A proline near the start of a helix marks the binding site on this target, a pyocin activator PrtN family protein from Pseudomonadota. Around it lie a leucine-rich patch, a glycine-rich loop and a polar flank. A 64-residue minibinder was altered against this surface, each change being made on the best design so far, called the working design. All structures and binding outcomes described here were computed, not measured.

Target sequence: MSISLREAFLDAILDGTLGKGLLVTRQEVIALFPGFSENYKKVFLSNSEMSTATHSPTYKKFTQRVSDGIYRVHPQVLVERLSEREQQLAG

Starting binder sequence: QSLAEEFKGYSEEEIADELNAYLRLERIGSPAMKAQVKDVFGEDIDEDKYDEAVAGLIKEVKSL

Computed backbone of the complex, before any changes:
Amino acid sequence: MSISLREAFLDAILDGTLGKGLLVTRQEVIALFPGFSENYKKVFLSNSEMSTATHSPTYKKFTQRVSDGIYRVHPQVLVERLSEREQQLAG
Amino acid sequence: QSLAEEFKGYSEEEIADELNAYLRLERIGSPAMKAQVKDVFGEDIDEDKYDEAVAGLIKEVKSL
Repeated sequence: MSISLREAFLDAILDGTLGKGLLVTRQEVIALFPGFSENYKKVFLSNSEMSTATHSPTYKKFTQRVSDGIYRVHPQVLVERLSEREQQLAG
Repeated sequence: QSLAEEFKGYSEEEIADELNAYLRLERIGSPAMKAQVKDVFGEDIDEDKYDEAVAGLIKEVKSL
């Protein structure tokens, strides 16, 4: 079964293996996700960062940088991922 | 930085929508997710006080 880094990342937060207060570090992403290139993991959070003019997440932009290497994941994408998982299971 | 600073520049509707997403995560999430939501606010979100929490956060953001 092939899963994107985005899906693996969000699922880890939902399952409690990643994050505290929805804060996640760059080093945690690098450490946790086998099967993805180290370079992709190194830039995942910053590439997912919302612009300061955007207050709602999109599929690709759903983190907010709170300090160097530390990002808060927007709660709405976690709600959406839970709904996706529930639809898949109910199927 | 404070939670209010993260909302700097948000409209009142955007703040309410984001707080509602946190509440929904607490309600439908695993115990681990409830703990993470509690860490954001420093306390459990009281569903009966949601409107008060939204109003309080809006006030803090406007004071920045």

The first mutant changed binder alanine 21 to asparagine, and its predicted binding was about the same as that of the starting design. In helix 2, both side chains rested against target Pro75 and Gln76. The amide found no hydrogen-bond partner, and binder Glu18 lost touch with target Pro75. Alanine was retained.

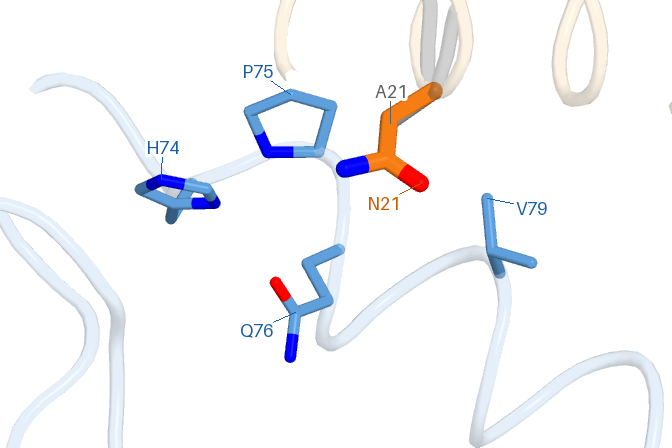
Alanine 21 (gray) to asparagine (orange), with target His74, Pro75, Gln76 and Val79 in blue. Throughout, dashed lines are the polar contacts of just the one model drawn; the text counts only contacts that most of the models share.

The glutamate 18 to threonine mutant outperformed the working design in predicted binding. Like glutamate, this helix 2 threonine hydrogen-bonded to target His74 and lay against His74 and Pro75. The gains came elsewhere: binder Tyr10 now met and hydrogen-bonded to target Gln64, and binder Glu14 bonded to the backbone of target His55. The shorter side chain may have let the neighboring surfaces settle together. Thr18 was carried forward into the working design.

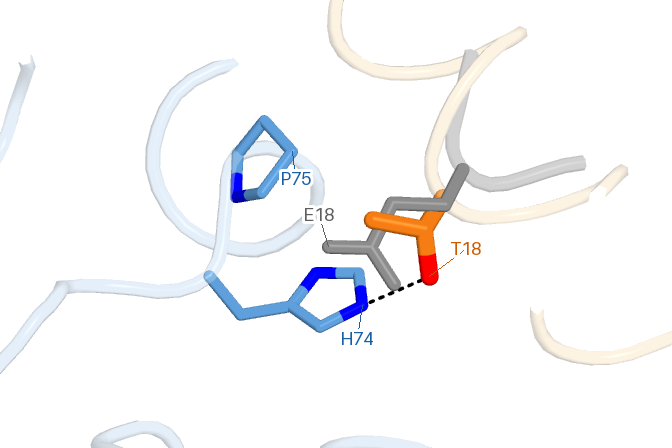
Glutamate 18 to threonine, beside target His74 and Pro75.

With glutamate 14 changed to aspartate, modelled binding was on par with that of the working design. This helix 2 residue still touched target His55, but traded the bond to its backbone for one to target Ser56, apparently an even exchange. Glu14 stayed.

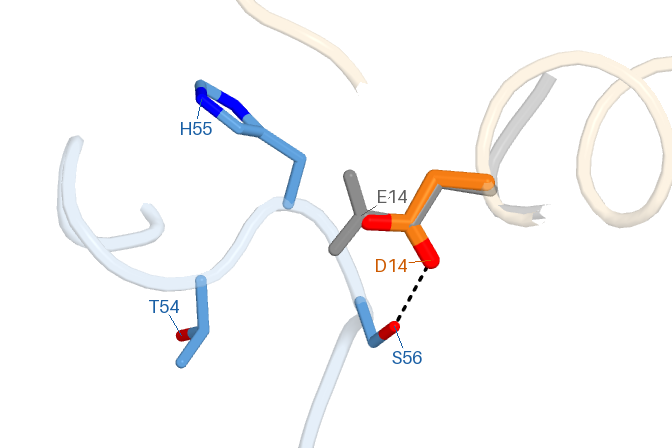
Glutamate 14 to aspartate, with target Thr54, His55 and Ser56.

Changing leucine 57 to lysine sharply lowered predicted affinity. Neither residue, in helix 4, made lasting contact with the target. Yet binder Glu6 lost its backbone hydrogen bond with target Gln64 and its contact with Val66, binder Tyr10 no longer leaned on Gln64, and binder Met33 newly touched target Gly21. Replacing a hydrophobic residue with a charged one may have disturbed the binder's core and shifted its helices.

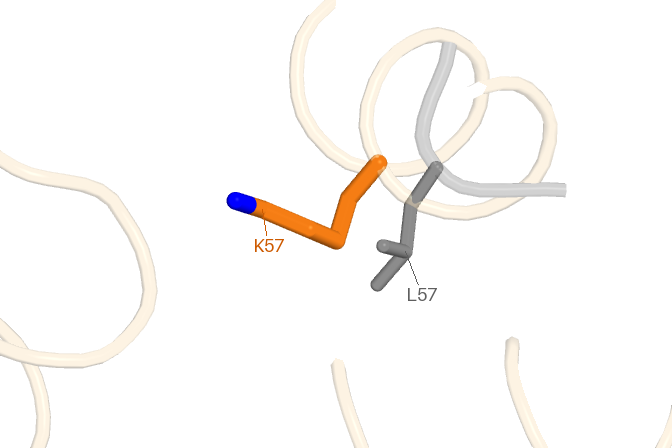
Leucine 57 to lysine, with the old binder overlaid on the new pose and no target residue near enough to draw.

For the glutamine 36 to lysine mutant, the interface was predicted to bind far worse. From helix 3, glutamine had nestled against the target's glycine-rich loop, hydrogen-bonding to the backbone of Leu18, Gly19 and Leu22. Lysine made no persistent contact, and binder Glu6 and Tyr10 suffered the same losses as in the preceding mutant. An amide both donates and accepts hydrogen bonds, whereas lysine only donates, which probably made it a poor match for this backbone.

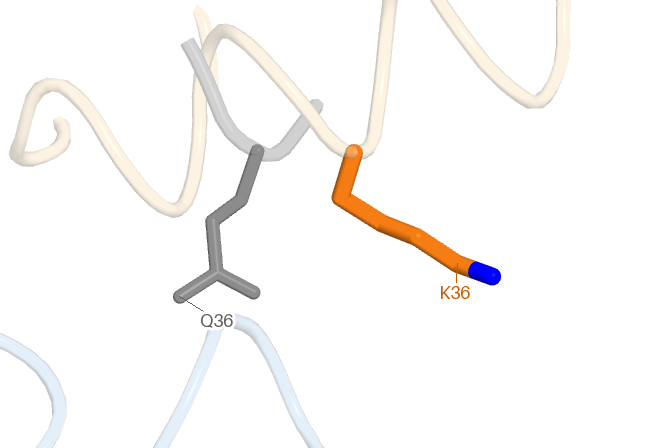
Glutamine 36 to lysine, with the old binder overlaid on the new pose and no target residue near enough to draw.

The valine 40 to asparagine mutant fell far below the working design in predicted binding. Valine, in helix 3, had covered target Gly21, but with asparagine the binder could not be placed reliably. Glycine leaves the backbone open to close approach, and a compact nonpolar group may suit that surface better than an amide that must shed water.

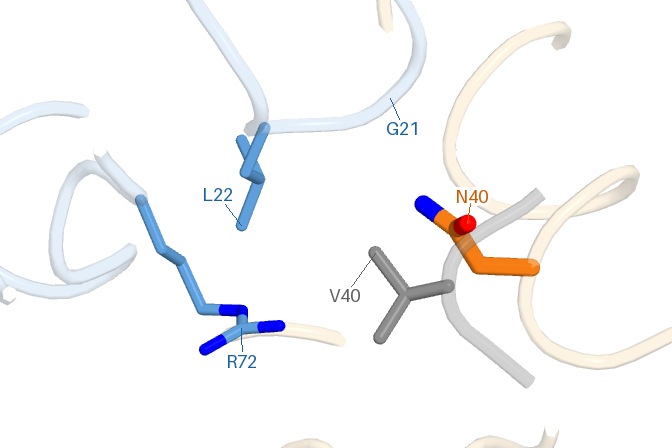
Valine 40 to asparagine, with target Gly21, Leu22 and Arg72.

When glutamate 14 was changed to serine, computed binding was level with that of the working design. Serine gave up the bond to the target His55 backbone and only grazed Thr54, His55 and Ser56. That bond therefore seemed to contribute little, perhaps because water competes for it. The change was not adopted.

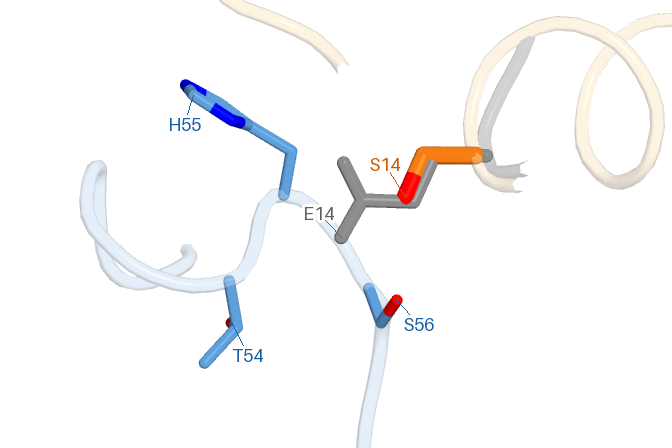
Glutamate 14 to serine, with target Thr54, His55 and Ser56.

Changing glutamate 6 to asparagine lowered the expected affinity. This helix 1 position kept its backbone hydrogen bond with target Gln64, but lost the salt bridge to Arg72 and the contact with Val66. Asparagine is both neutral and shorter, so the cost could reflect charge, reach or both.

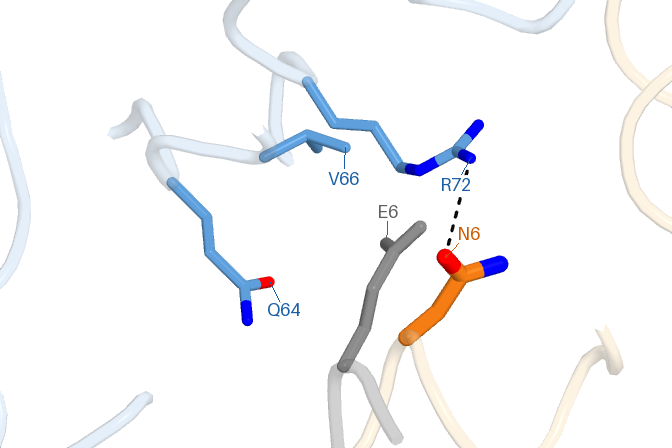
Glutamate 6 to asparagine, with target Gln64, Val66 and Arg72.

For the leucine 25 to tryptophan mutant, modelled binding was far worse. Leucine had projected from helix 2 onto target Pro75, Leu78 and Val79, a well-matched hydrophobic surface. The mutant gave no trustworthy arrangement of the complex, plausibly because the rigid indole ring was too large for the space.

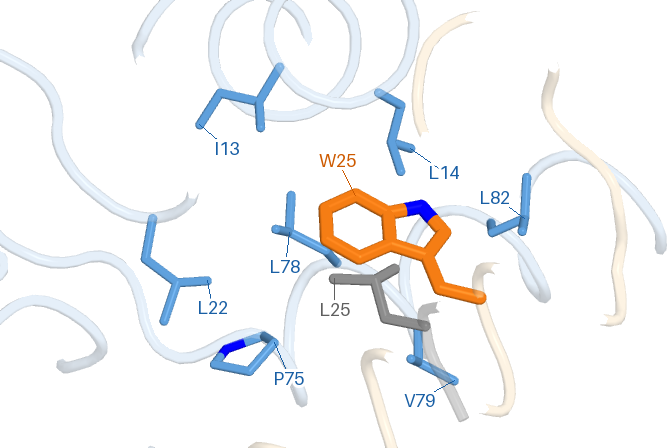
Leucine 25 to tryptophan, with target residues including Pro75, Leu78 and Val79.

The methionine 33 to histidine mutant greatly underperformed the working design in predicted binding. Methionine, in helix 3, had fitted against target Ile13, Leu14 and Leu22, whereas the mutant's position on the target was uncertain. A flexible nonpolar chain can mold itself to such branched residues, which a polar ring probably could not.

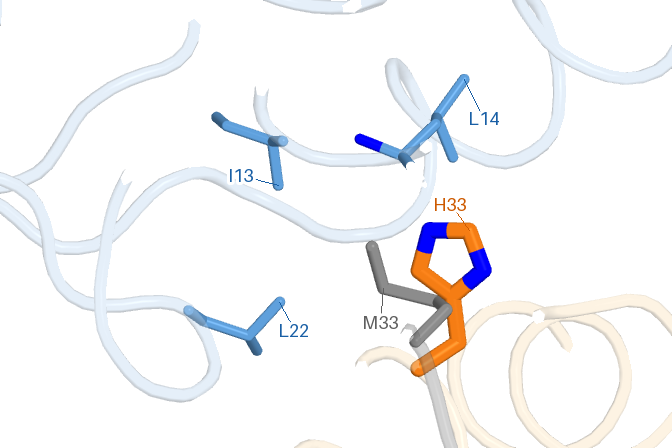
Methionine 33 to histidine, with target Ile13, Leu14 and Leu22.

With tyrosine 22 changed to alanine, predicted binding was weaker than that of the working design. The ring had spanned target Leu22 and Pro75 from helix 2, but alanine reached only Pro75. Binder Met33 also lost target Leu22. New contacts, from binder Gln36 to target Lys20 and binder Val40 to target Leu22, apparently did not make up for the missing aromatic surface.

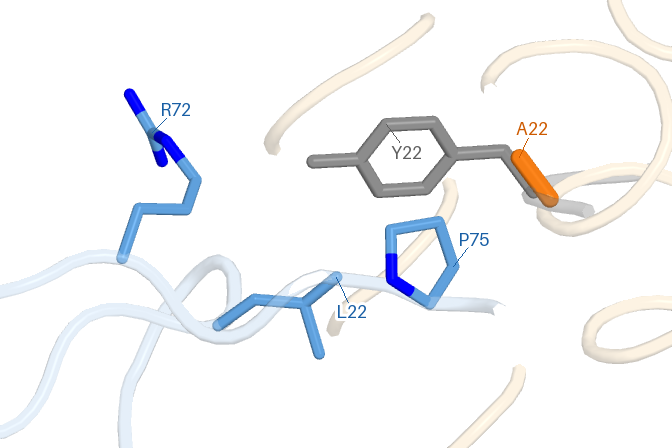
Tyrosine 22 to alanine, with target Leu22, Arg72 and Pro75.

Changing glutamine 36 to leucine cut predicted affinity steeply. Leucine lay against target Gly21 and Leu22, but its side chain could form none of glutamine's hydrogen bonds to the loop. Binder Glu6 and Tyr10 again lost contacts around target Gln64 and Val66. Similar bulk seemed to be no substitute for the amide.

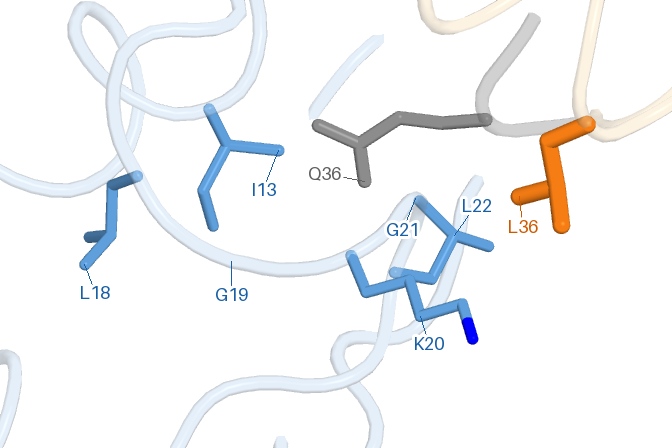
Glutamine 36 to leucine, with target Ile13 and the loop from Leu18 to Leu22.

For the glutamine 36 to arginine mutant, the interface was computed to bind far worse. Arginine touched target Gly21, lacked the backbone bonds and brought its positive charge close to target Arg72. Binder Met33 gained contact with Gly21, while the losses at binder Glu6 and Tyr10 recurred. Repulsion may have contributed, but lysine, leucine and arginine all forfeited the bonds to the loop, making that the likelier common cause.

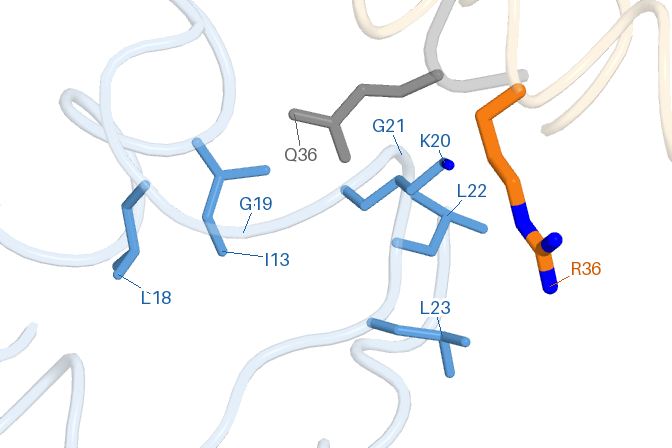
Glutamine 36 to arginine, with target Ile13 and Leu18 through Leu23.

The glutamate 14 to asparagine mutant paralleled the working design in predicted binding. Asparagine left target His55 and bonded to the backbone of Thr54 instead. As with aspartate and serine, the exact hold on this loop appeared to matter little, and Glu14 remained.

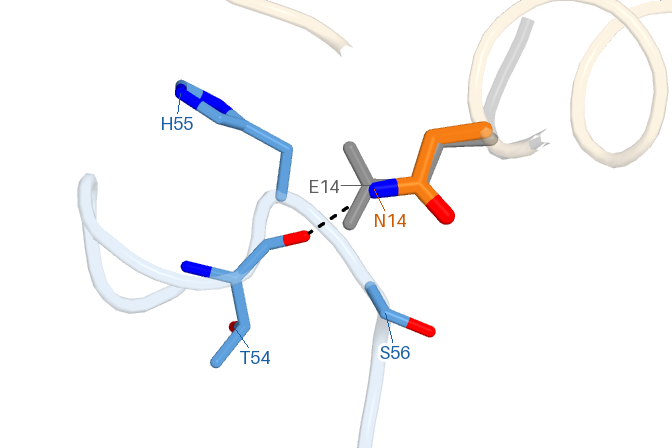
Glutamate 14 to asparagine, with target Thr54, His55 and Ser56.

When leucine 25 was changed to asparagine, modelled binding was much weaker than that of the working design. No dependable binding geometry emerged to replace leucine's fit against target Pro75, Leu78 and Val79. Asparagine is near leucine in size but polar, while tryptophan is hydrophobic but bulky, so together they suggested a need for both moderate size and nonpolar character.

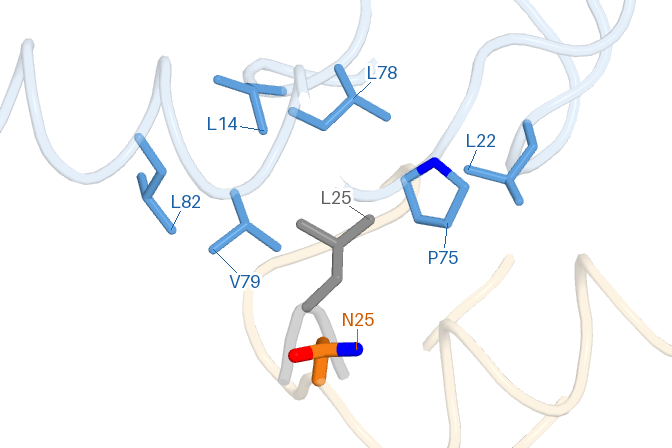
Leucine 25 to asparagine, with target residues including Pro75, Leu78 and Val79.

Changing glutamine 1 to isoleucine reduced predicted affinity. At the binder's amino terminus, glutamine had merely brushed target Val66, whereas isoleucine settled against it. The contacts did not explain the decline.

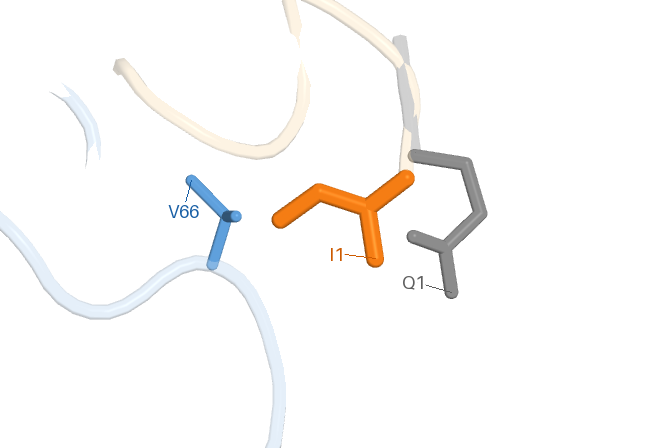
Glutamine 1 to isoleucine, beside target Val66.

For the isoleucine 45 to leucine mutant, the interface was predicted to bind better, and the change was kept. Neither side chain, in a binder loop, engaged the target consistently, so the contacts offered no explanation. Leucine's different branching may have suited the binder's own fold.

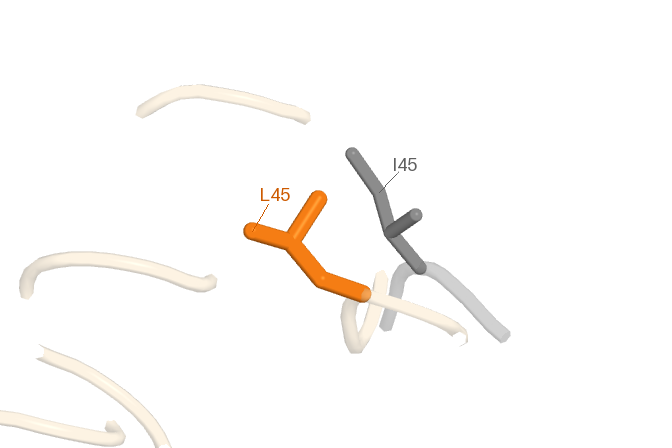
Isoleucine 45 to leucine, with no target residue near enough to draw.

The best design thus combined glutamate 18 to threonine with isoleucine 45 to leucine. It was predicted to bind far better than the starting design, and its interface was modelled with confidence.

Final binder sequence: QSLAEEFKGYSEEEIADTLNAYLRLERIGSPAMKAQVKDVFGEDLDEDKYDEAVAGLIKEVKSL

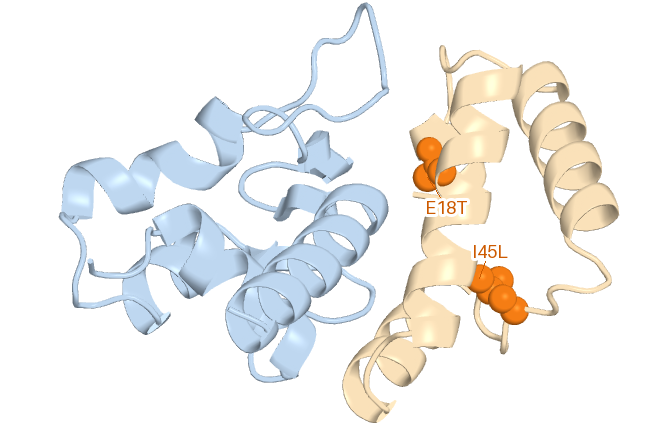
The final complex, with the target pale blue, the binder pale orange, and binder Thr18 and Leu45 as orange spheres.

Against this target, the predictions favored a hydrophobic center beside a precise polar anchor. The center called for a medium-sized aliphatic residue at binder position 25 against target Pro75, Leu78 and Val79, a flexible nonpolar one at 33 against Ile13, Leu14 and Leu22, a large ring at 22 bridging Leu22 and Pro75, and a compact nonpolar one at 40 over Gly21. The anchor was binder Gln36, whose amide bonded to the target's loop backbone. On the polar flank, glutamate was favored at binder position 6, opposite target Arg72, and threonine at 18, beside target His74, while positions 14 and 21 tolerated the replacements tried. Away from the interface, leucine was preferred at 45 and 57. The changes to avoid, by these predictions, were added polarity, excess bulk or truncation in the hydrophobic center, isoleucine at position 1, lysine at 57, and loss of the amide at 36.